# Reworking a Nanobody Surface Against Fumarase D

The target was bacterial fumarase D, a small, largely helical protein, possibly shown here as a single domain. The binder was a nanobody of 120 residues. Both chains are numbered sequentially.

Target sequence: MISERVSDAYVYGEICQAIGRAAVLLCKSGEPVTKEAIQVMLEIYWEQQNDDFMNVIYEKAINALD

Starting design: QVQLQESGGGLVQAGGSLRLSCAASGSTSSIPAMGWYRQAPGKQRELVAAILRGGKRRYANSVKGRFTISRDNAANTVYLQMNSLKPEDTAVYYCNVWTLDDYGDGVQYWGQGTQVTVSS

Predicted starting complex, target first:
């Protein structure tokens, strides 16, 4: 499905977009933007879908913030 | 739309235990996550623990091994078992829930807070 080189850059971009979405939503709600809060938001988005690619993205995004 | 009712706070000696409960009611067709935040005087509100509908749990490092979060999905109720309490755990504890709006964006609802005070 995803080529080796395109997959690396594309996957990184998707990770950043997922984290960015969570961070923007926390800012809009007036909540502190912390890695822990972002990780919970990513867990929520992960549970809301069952796409093999996005499962990998959310897992990597959460781990990147450890 | 969602109302949260907390209970279980109070005054306890260091080393003691408390159990917090929070029931969600109202327009609660789905609650992807429930959790607890706390805020000590002069500090920002911080995540203590969260539990997803699927059962996965996350904890702040400062409470890991001492606190246990659980939820009853049928009752829309979240619990926080707090063991081995320390004076540093003194704070107002807020129940919260995450829902999703019509666009799939997370929306949080907050309880009124319950005081937990741990004396030495």
């Amino acid at each position: 499905m995803i080529s080796e080189r395109v997959s690396d850059a594309y996957v990184y971009g998707e990770i950043c977009q997922a984290i960015g979405r969570a961070a923007v939503l926390l800012c809009k709600s007036g909540e502190p933007v912390t890695k822990e809060a972002i990780q919970v938001m990513l867990e929520i988005y992960w549970e809301q879908q069952n796409d093999d690619f996005m499962n990998v993205i959310y897992e990597k995004a959460i781990n990147a913030l450890d | 739309q969602v109302q949260l009712q907390e209970s279980g706070g109070g005054l306890v000696q260091a080393g003691g235990s408390l159990r917090l409960s929070c029931a969600a009611s109202g327009s609660t067709s789905s609650i992807p996550a429930m959790g607890w935040y706390r805020q000590a005087p002069g500090k920002q509100r911080e995540l203590v623990a969260a539990i997803l509908r699927g059962g996965k749990r996350r904890y702040a490092n400062s409470v890991k091994g001492r606190f246990t979060i659980s939820r009853d999905n049928a009752a829309n109720t979240v619990y926080l078992q707090m063991n081995s309490l320390k004076p540093e755990d003194t704070a107002v504890y807020y129940c919260n829930v995450w829902t999703l709006d019509d666009y799939g964006d997370g929306v949080q609802y907050w309880g009124q807070g319950t005081q937990v005070t741990v004396s030495s």

Both the structures and the binding verdicts below were computed by structure prediction; nothing was measured.

In its starting pose, the nanobody lay across the target's helical stretch from E36 to Q48 and reached R21, L25 and E31 beside it. Binder W98, in CDR3, covered the target's V40, M41 and I44, while P32 and A33 of CDR1 touched I44. In CDR2, L52 lay against E43, I44 and E47, K56 and R58 formed salt bridges with E43, and the backbone of G54 hydrogen-bonded to E47. Farther along CDR3, L100 met Q48, and D105 paired with R21 and rested on L25. Framework residues L47 and W110 touched E36 and E31.

Each candidate below changed the current lead, the best design up to that point. The headings give the swaps, so the outcome can be guessed before reading on.

## 1. W98F

W98F: the predicted effect was unfavorable for binding, and the starting design stayed the current lead. W98 had covered the target's V40, M41 and I44. The model placed F98 too uncertainly for its contacts to be read. Phenylalanine is also aromatic but smaller, so lost contact area may have contributed.

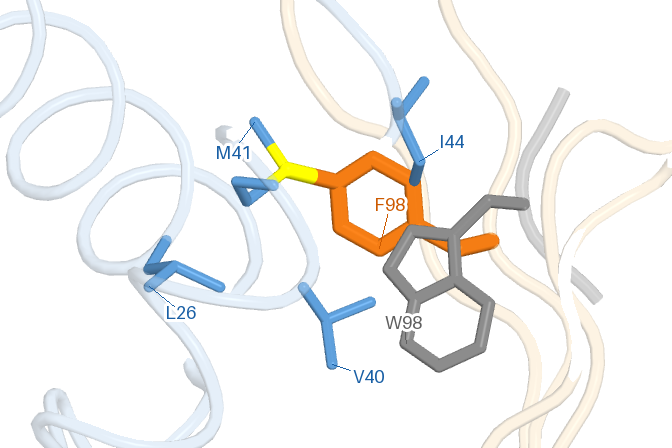
Binder W98F beside the target's L26, V40, M41 and I44, with the old side chain gray, the new one orange and the target's residues blue. Each close-up shows one of several predicted models, with close polar atoms joined by dashes; the text goes by what most predictions agree on, which may be fewer bonds.

## 2. P32V/G55A/D105L

This binder was predicted to bind more weakly than the current lead, which was kept. V32 still touched the target's I44, and A55, like G55, only skimmed E47. L105 kept the contact with L25 but lost the salt bridge to R21, and the neighboring G104 backbone lost its hydrogen bond to R21. An uncharged leucine cannot pair with arginine, a likely factor, though the three swaps were not separated.

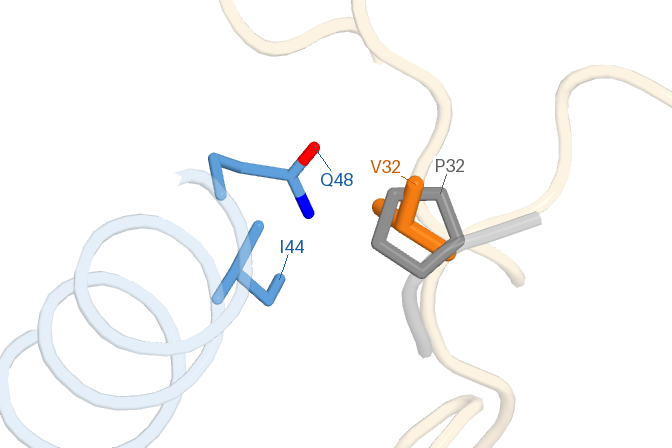
Binder P32V near the target's I44 and Q48.

## 3. K56S/W98F/G106I

The variant's predicted grip on the target tightened, and it became the current lead. S56 replaced a salt bridge to the target's E43 with a hydrogen bond. F98 now sat confidently on V40, M41 and I44, as W98 had. I106 covered M41, I44 and Y45, where G106 had made only slight contact, and its backbone hydrogen-bonded to Y45. The added greasy surface probably helped, but the trial did not isolate it; W98F alone had ranked lower.

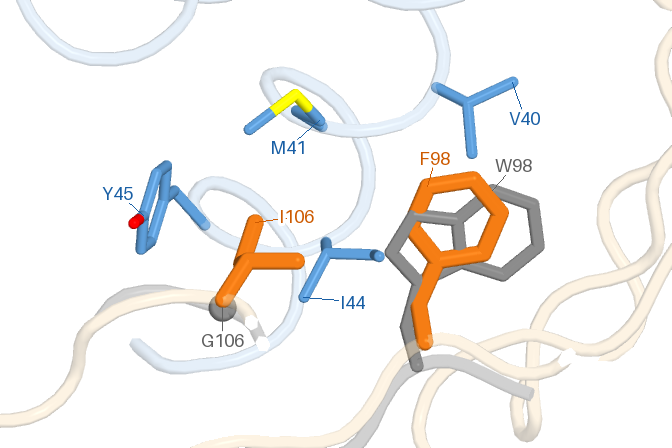
Binder W98F and G106I against the target's V40, M41, I44 and Y45.

## 4. L100W/I106N

In predicted binding, this pair was a large step backward from the current lead, which stayed in place. L100 had rested on the target's Q48, and I106 on M41, I44 and Y45. Neither replacement was placed reliably. Polar asparagine is a poor substitute for isoleucine on a greasy patch, which may have contributed, but the tryptophan could also have been at fault.

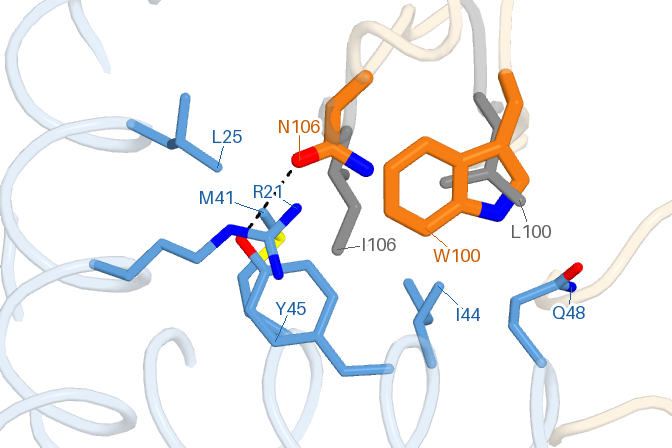
Binder L100W and I106N with the target's R21, L25, M41, I44, Y45 and Q48.

## 5. L52M/G54T/L100F

The triple swap was predicted to bind the target about as tightly as the current lead, which was retained. M52 kept the contacts of L52 with the target's E43, I44 and E47. T54 hydrogen-bonded to E47 through its side chain rather than its backbone, and F100 reached I44 and Y45 as well as Q48. Meanwhile, P32 lost I44 and R58 lost some contact with E43. These gains and losses may have offset one another.

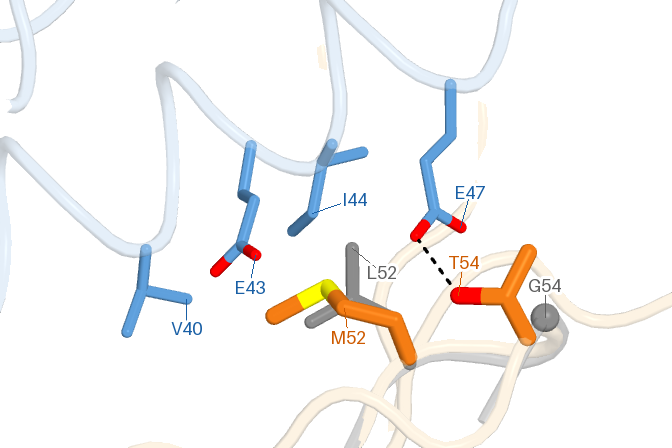
Binder L52M and G54T near the target's V40, E43, I44 and E47.

## 6. D105Y

D105Y: the predicted effect was strongly unfavorable for binding, and the current lead did not change. Y105 still lay against the target's L25, but the salt bridge from D105 to R21 was gone. The loss of the negative charge opposite arginine is the likeliest reason, since the contact with L25 survived.

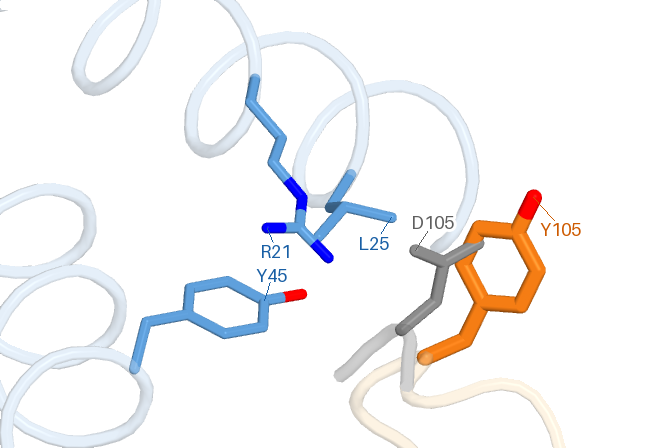
Binder D105Y near the target's R21, L25 and Y45.

## 7. Y103F

This binder was predicted to bind about as strongly as the current lead, which was kept. Y103 had only brushed the target's R21, and F103 made no steady contact at all. Elsewhere, A50 and R58 lost contact with V40 while Q108 gained contact with E31. The side chain's hydroxyl group, the only thing removed, apparently mattered little here.

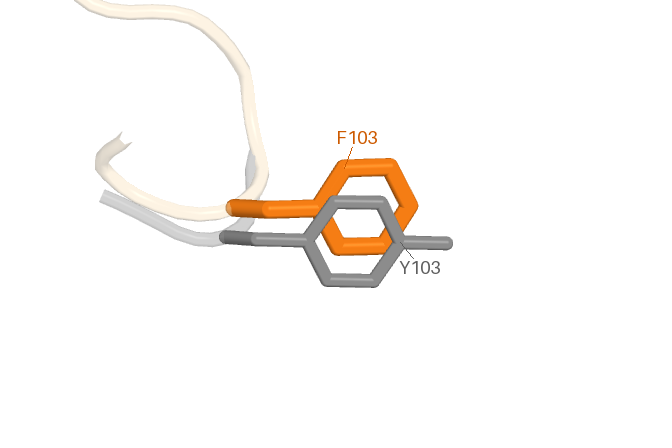
Binder Y103F, with no target residue close enough to be drawn.

## 8. D105Y/I106V

The variant's predicted grip on the target loosened greatly, so the current lead stood. Y105 again kept L25 but not the salt bridge to the target's R21. V106 touched only M41, losing I44 and Y45, and its backbone hydrogen bond moved from Y45 to S29. Because D105Y alone had also ranked far lower, the part played by the smaller valine remains unclear.

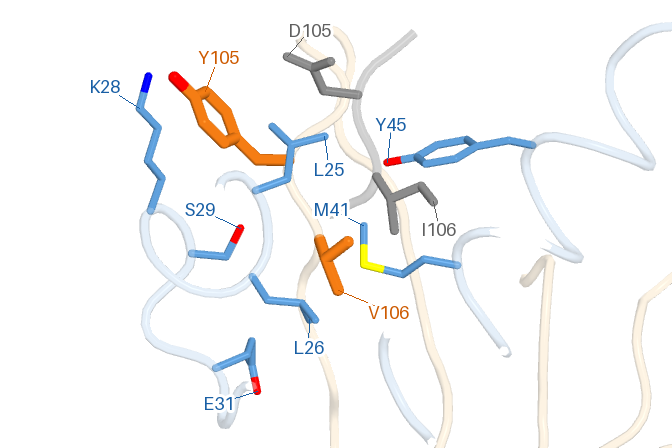
Binder D105Y and I106V around the target's L25, L26, K28, S29, E31, M41 and Y45.

## 9. Q108E

In predicted binding, Q108E was a step backward from the current lead, which was not replaced. Q108 had lightly touched the target's L26 and E31. E108 put a second negative charge close to E31, and repulsion between the two probably cost affinity in the model. A new hydrogen bond from Y37 to E31 did not make up for it.

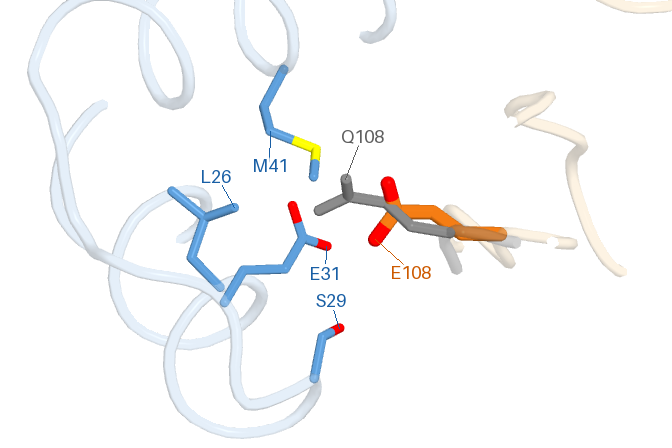
Binder Q108E near the target's L26, S29, E31 and M41.

## 10. L52R/I106N

This pair was predicted to bind the target far more loosely, and the current lead carried on. L52 had lain against the target's E43, I44 and E47, and I106 against M41, I44 and Y45. Neither new side chain was placed with confidence. Both swaps exchanged a greasy side chain for a polar or charged one, which may have weakened contact around I44, but their effects cannot be divided.

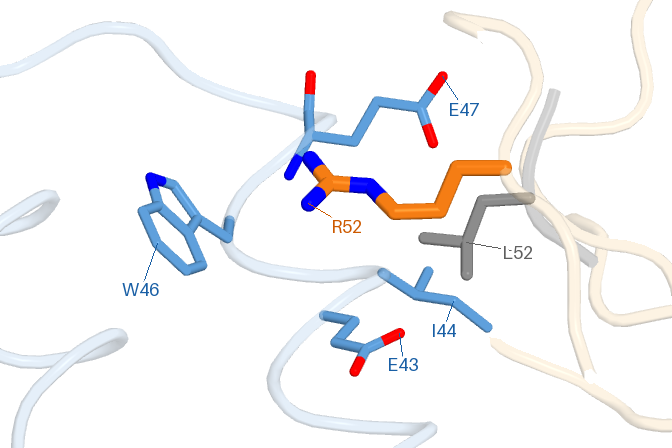
Binder L52R near the target's E43, I44, W46 and E47.

## 11. R53G/G104K/I106F

R53G/G104K/I106F: the predicted effect was strongly unfavorable for binding, leaving the current lead unchanged. R53 had only grazed the target's E47, the backbone of G104 had hydrogen-bonded to R21, and I106 had covered M41, I44 and Y45. None of the replacements had a dependable position. K104 brought a positive charge toward the positive R21, a possible source of repulsion, though the trial did not isolate it.

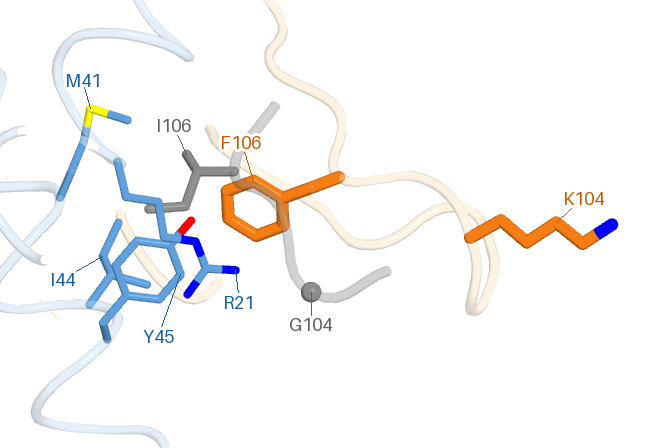
Binder G104K and I106F, laid onto the earlier design's pose, near the target's R21, M41, I44 and Y45.

## 12. R53Q/Y103G/Q108E

This binder was predicted to bind much more weakly than the current lead, which remained the reference. R53, Y103 and Q108 had each made only light contact, with the target's E47, with R21, and with L26 and E31. The new side chains could not be placed reliably. Q108E alone had already ranked lower, plausibly through repulsion from E31; what the other two swaps added is unknown.

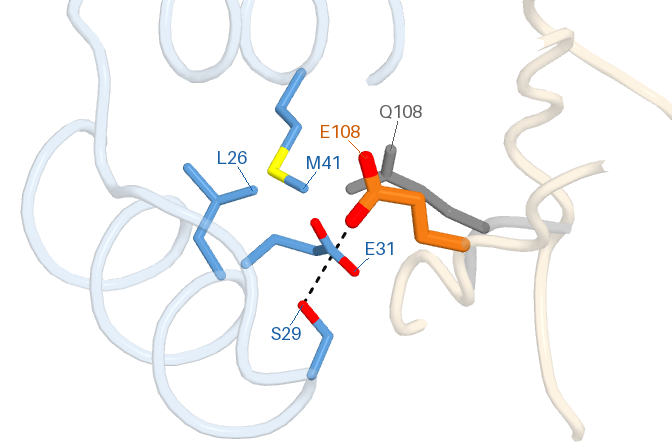
Binder Q108E near the target's L26, S29, E31 and M41.

## 13. G54R

The variant's predicted grip neither tightened nor loosened appreciably, and the current lead was kept. The G54 backbone had hydrogen-bonded to the target's E47. R54 gave up that bond but laid its side chain against the same residue. Attraction between opposite charges may have balanced the loss, although the model showed no formal salt bridge.

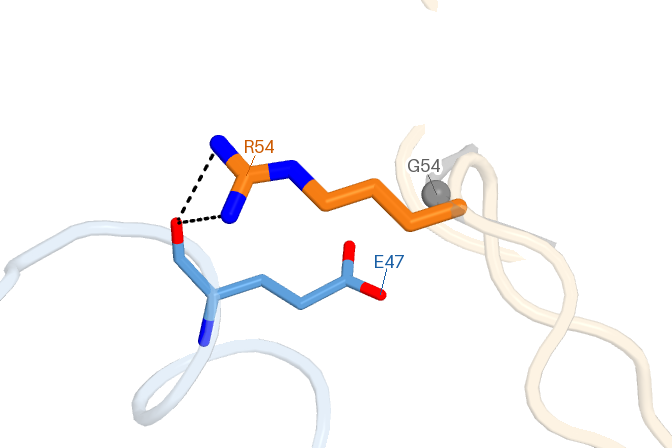
Binder G54R beside the target's E47.

## 14. D105T

In predicted binding, D105T was a step backward from the current lead, which held its place. T105 lost the salt bridge to the target's R21 and made only slight contact with L25. Y37 and Q108 gained hydrogen bonds to E31, while W110 lost one. Threonine is polar but uncharged, so it probably could not replace aspartate's attraction to R21.

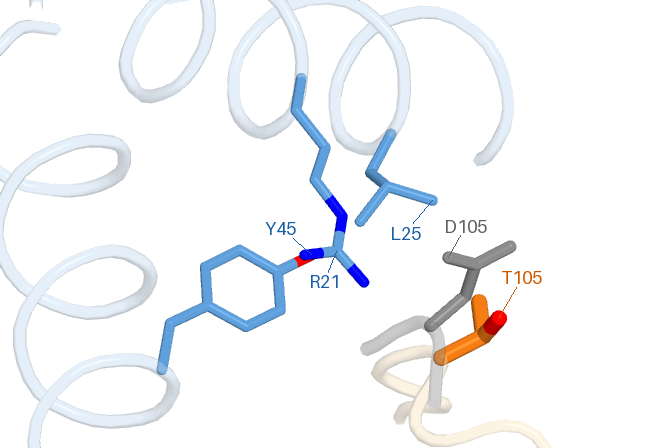
Binder D105T near the target's R21, L25 and Y45.

## 15. R53K/Y103F

This pair was predicted to bind the target much like the current lead, which was retained. K53, like R53, only skimmed the target's E47, and F103 had no steady contact. Lysine kept arginine's positive charge, which may be why so little changed.

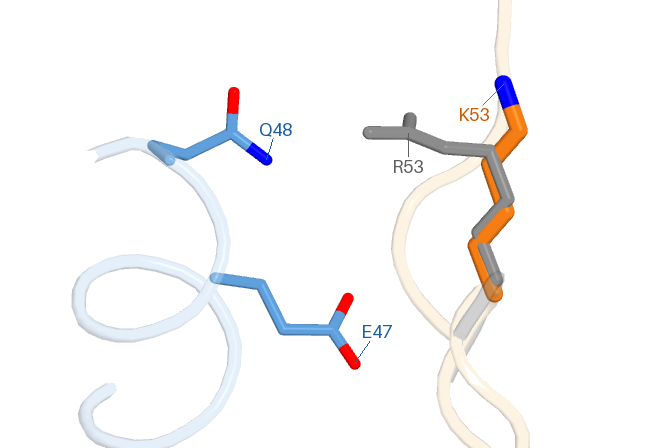
Binder R53K near the target's E47 and Q48.

## 16. R58E

R58E: the predicted effect was strongly unfavorable for binding, and the current lead stayed. R58 had formed a salt bridge with the target's E43 and a hydrogen bond with Q39. E58 still touched V40 and E43, but now set negative charge against negative charge. That reversal is the likely cause, and new hydrogen bonds from Y37 and Q108 to E31 did not compensate.

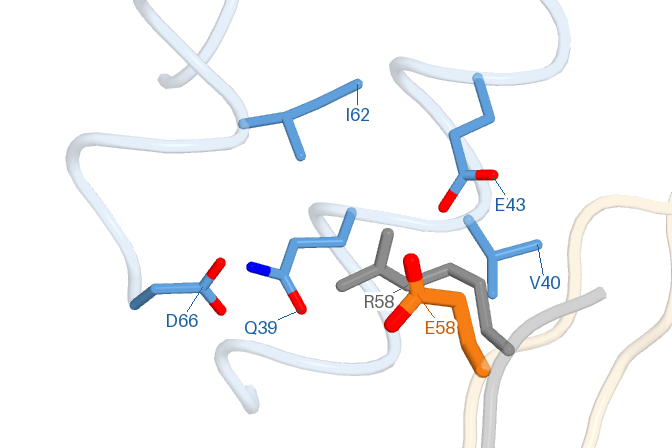
Binder R58E among the target's Q39, V40, E43, I62 and D66.

## 17. L52T/Q108M

This binder was predicted to bind more strongly than the current lead and took its place. T52 gave up contact with the target's E43 and I44 but gained a hydrogen bond to E47. M108 lightly touched L26, E31 and M41. A polar threonine beside charged E47 and a greasy methionine near L26 and M41 both seem suitable, but the trial did not show which swap mattered.

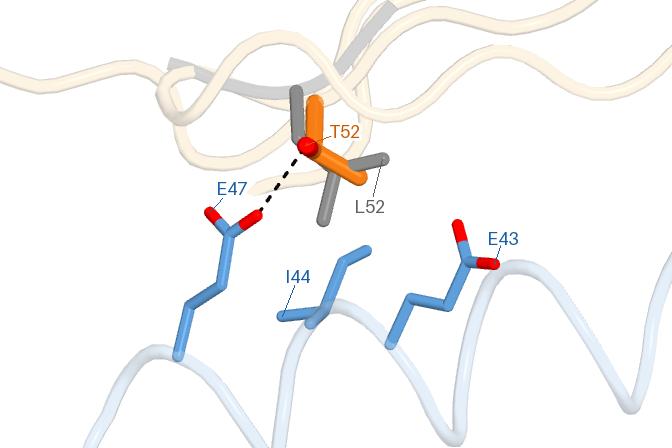
Binder L52T near the target's E43, I44 and E47.

## 18. Y59N/L100R/D105W

The variant's predicted grip on the target loosened greatly, and the current lead was kept. Position 59 had no steady contact before or after. R100 hydrogen-bonded to the target's Q48, while W105 covered L25 and K28 but lost the salt bridge to R21. S56 also lost its hydrogen bond to E43. Losing the charge at 105 probably hurt, as in earlier candidates, though three swaps came together.

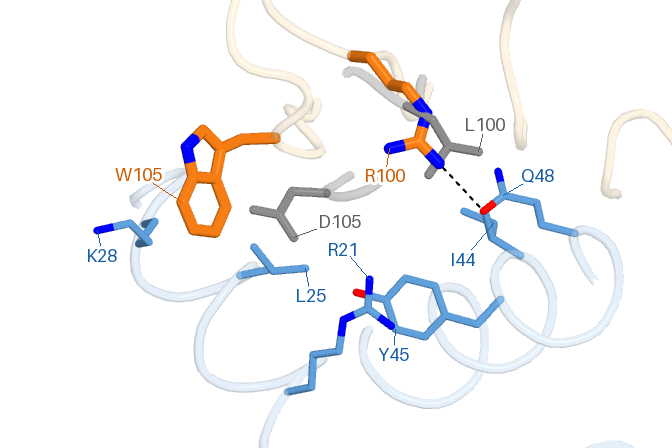
Binder L100R and D105W near the target's R21, L25, K28, I44, Y45 and Q48.

## 19. P32G

In predicted binding, P32G was an improvement over the current lead and replaced it. G32 only skimmed the target's I44, where P32 had made fuller contact, but L100 now reached I44 and Y45. Salt bridges from D105 to R21 and from R45 to E31 disappeared. The contacts do not clearly explain the gain.

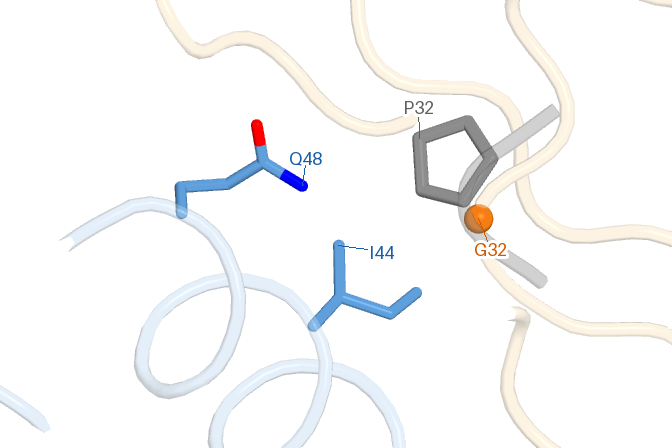
Binder P32G near the target's I44 and Q48.

## The final design

The last lead was the best design overall, predicted to bind far more strongly than the start. It carried P32G, L52T, K56S, W98F, G106I and Q108M.

Final design: QVQLQESGGGLVQAGGSLRLSCAASGSTSSIGAMGWYRQAPGKQRELVAAITRGGSRRYANSVKGRFTISRDNAANTVYLQMNSLKPEDTAVYYCNVFTLDDYGDIVMYWGQGTQVTVSS

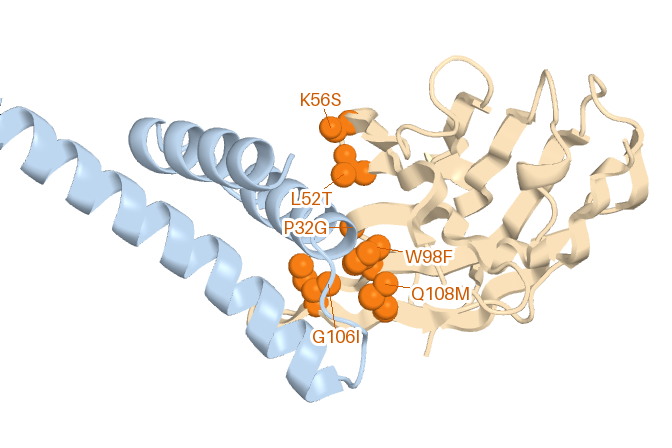
The whole final complex, with the target pale blue, the binder pale orange and the side chains that differ from the start shown as orange spheres.

## What this target wants from a binder

The predictions favor a greasy CDR3 center over the target's V40, M41, I44 and Y45. In the final model, F98, L100 and I106 fill that role. Phenylalanine at 98 worked alongside I106 and S56 but not alone in the starting design. Every replacement of I106 ranked far lower, though always with other swaps, so isoleucine is favored without being proven essential.

Around that center, charge matters. R58 should stay positive opposite E43, since reversing it was sharply unfavorable. Aspartate is favored at 105, near R21 and L25: every substitute ranked lower, including tyrosine and threonine alone. Yet the final model keeps D105 without its salt bridge, so that bond cannot be the whole story. At 108, a negative charge near E31 is best avoided; methionine was accepted alongside L52T.

Toward E47, small polar T52 and the backbone of G54 both serve, and position 54 tolerated change. Serine at 56 can hydrogen-bond to E43, though its own contribution was never isolated. Glycine is favored at 32, for reasons the contacts leave open. Positions 53 and 103 make little contact, and conservative changes there altered little.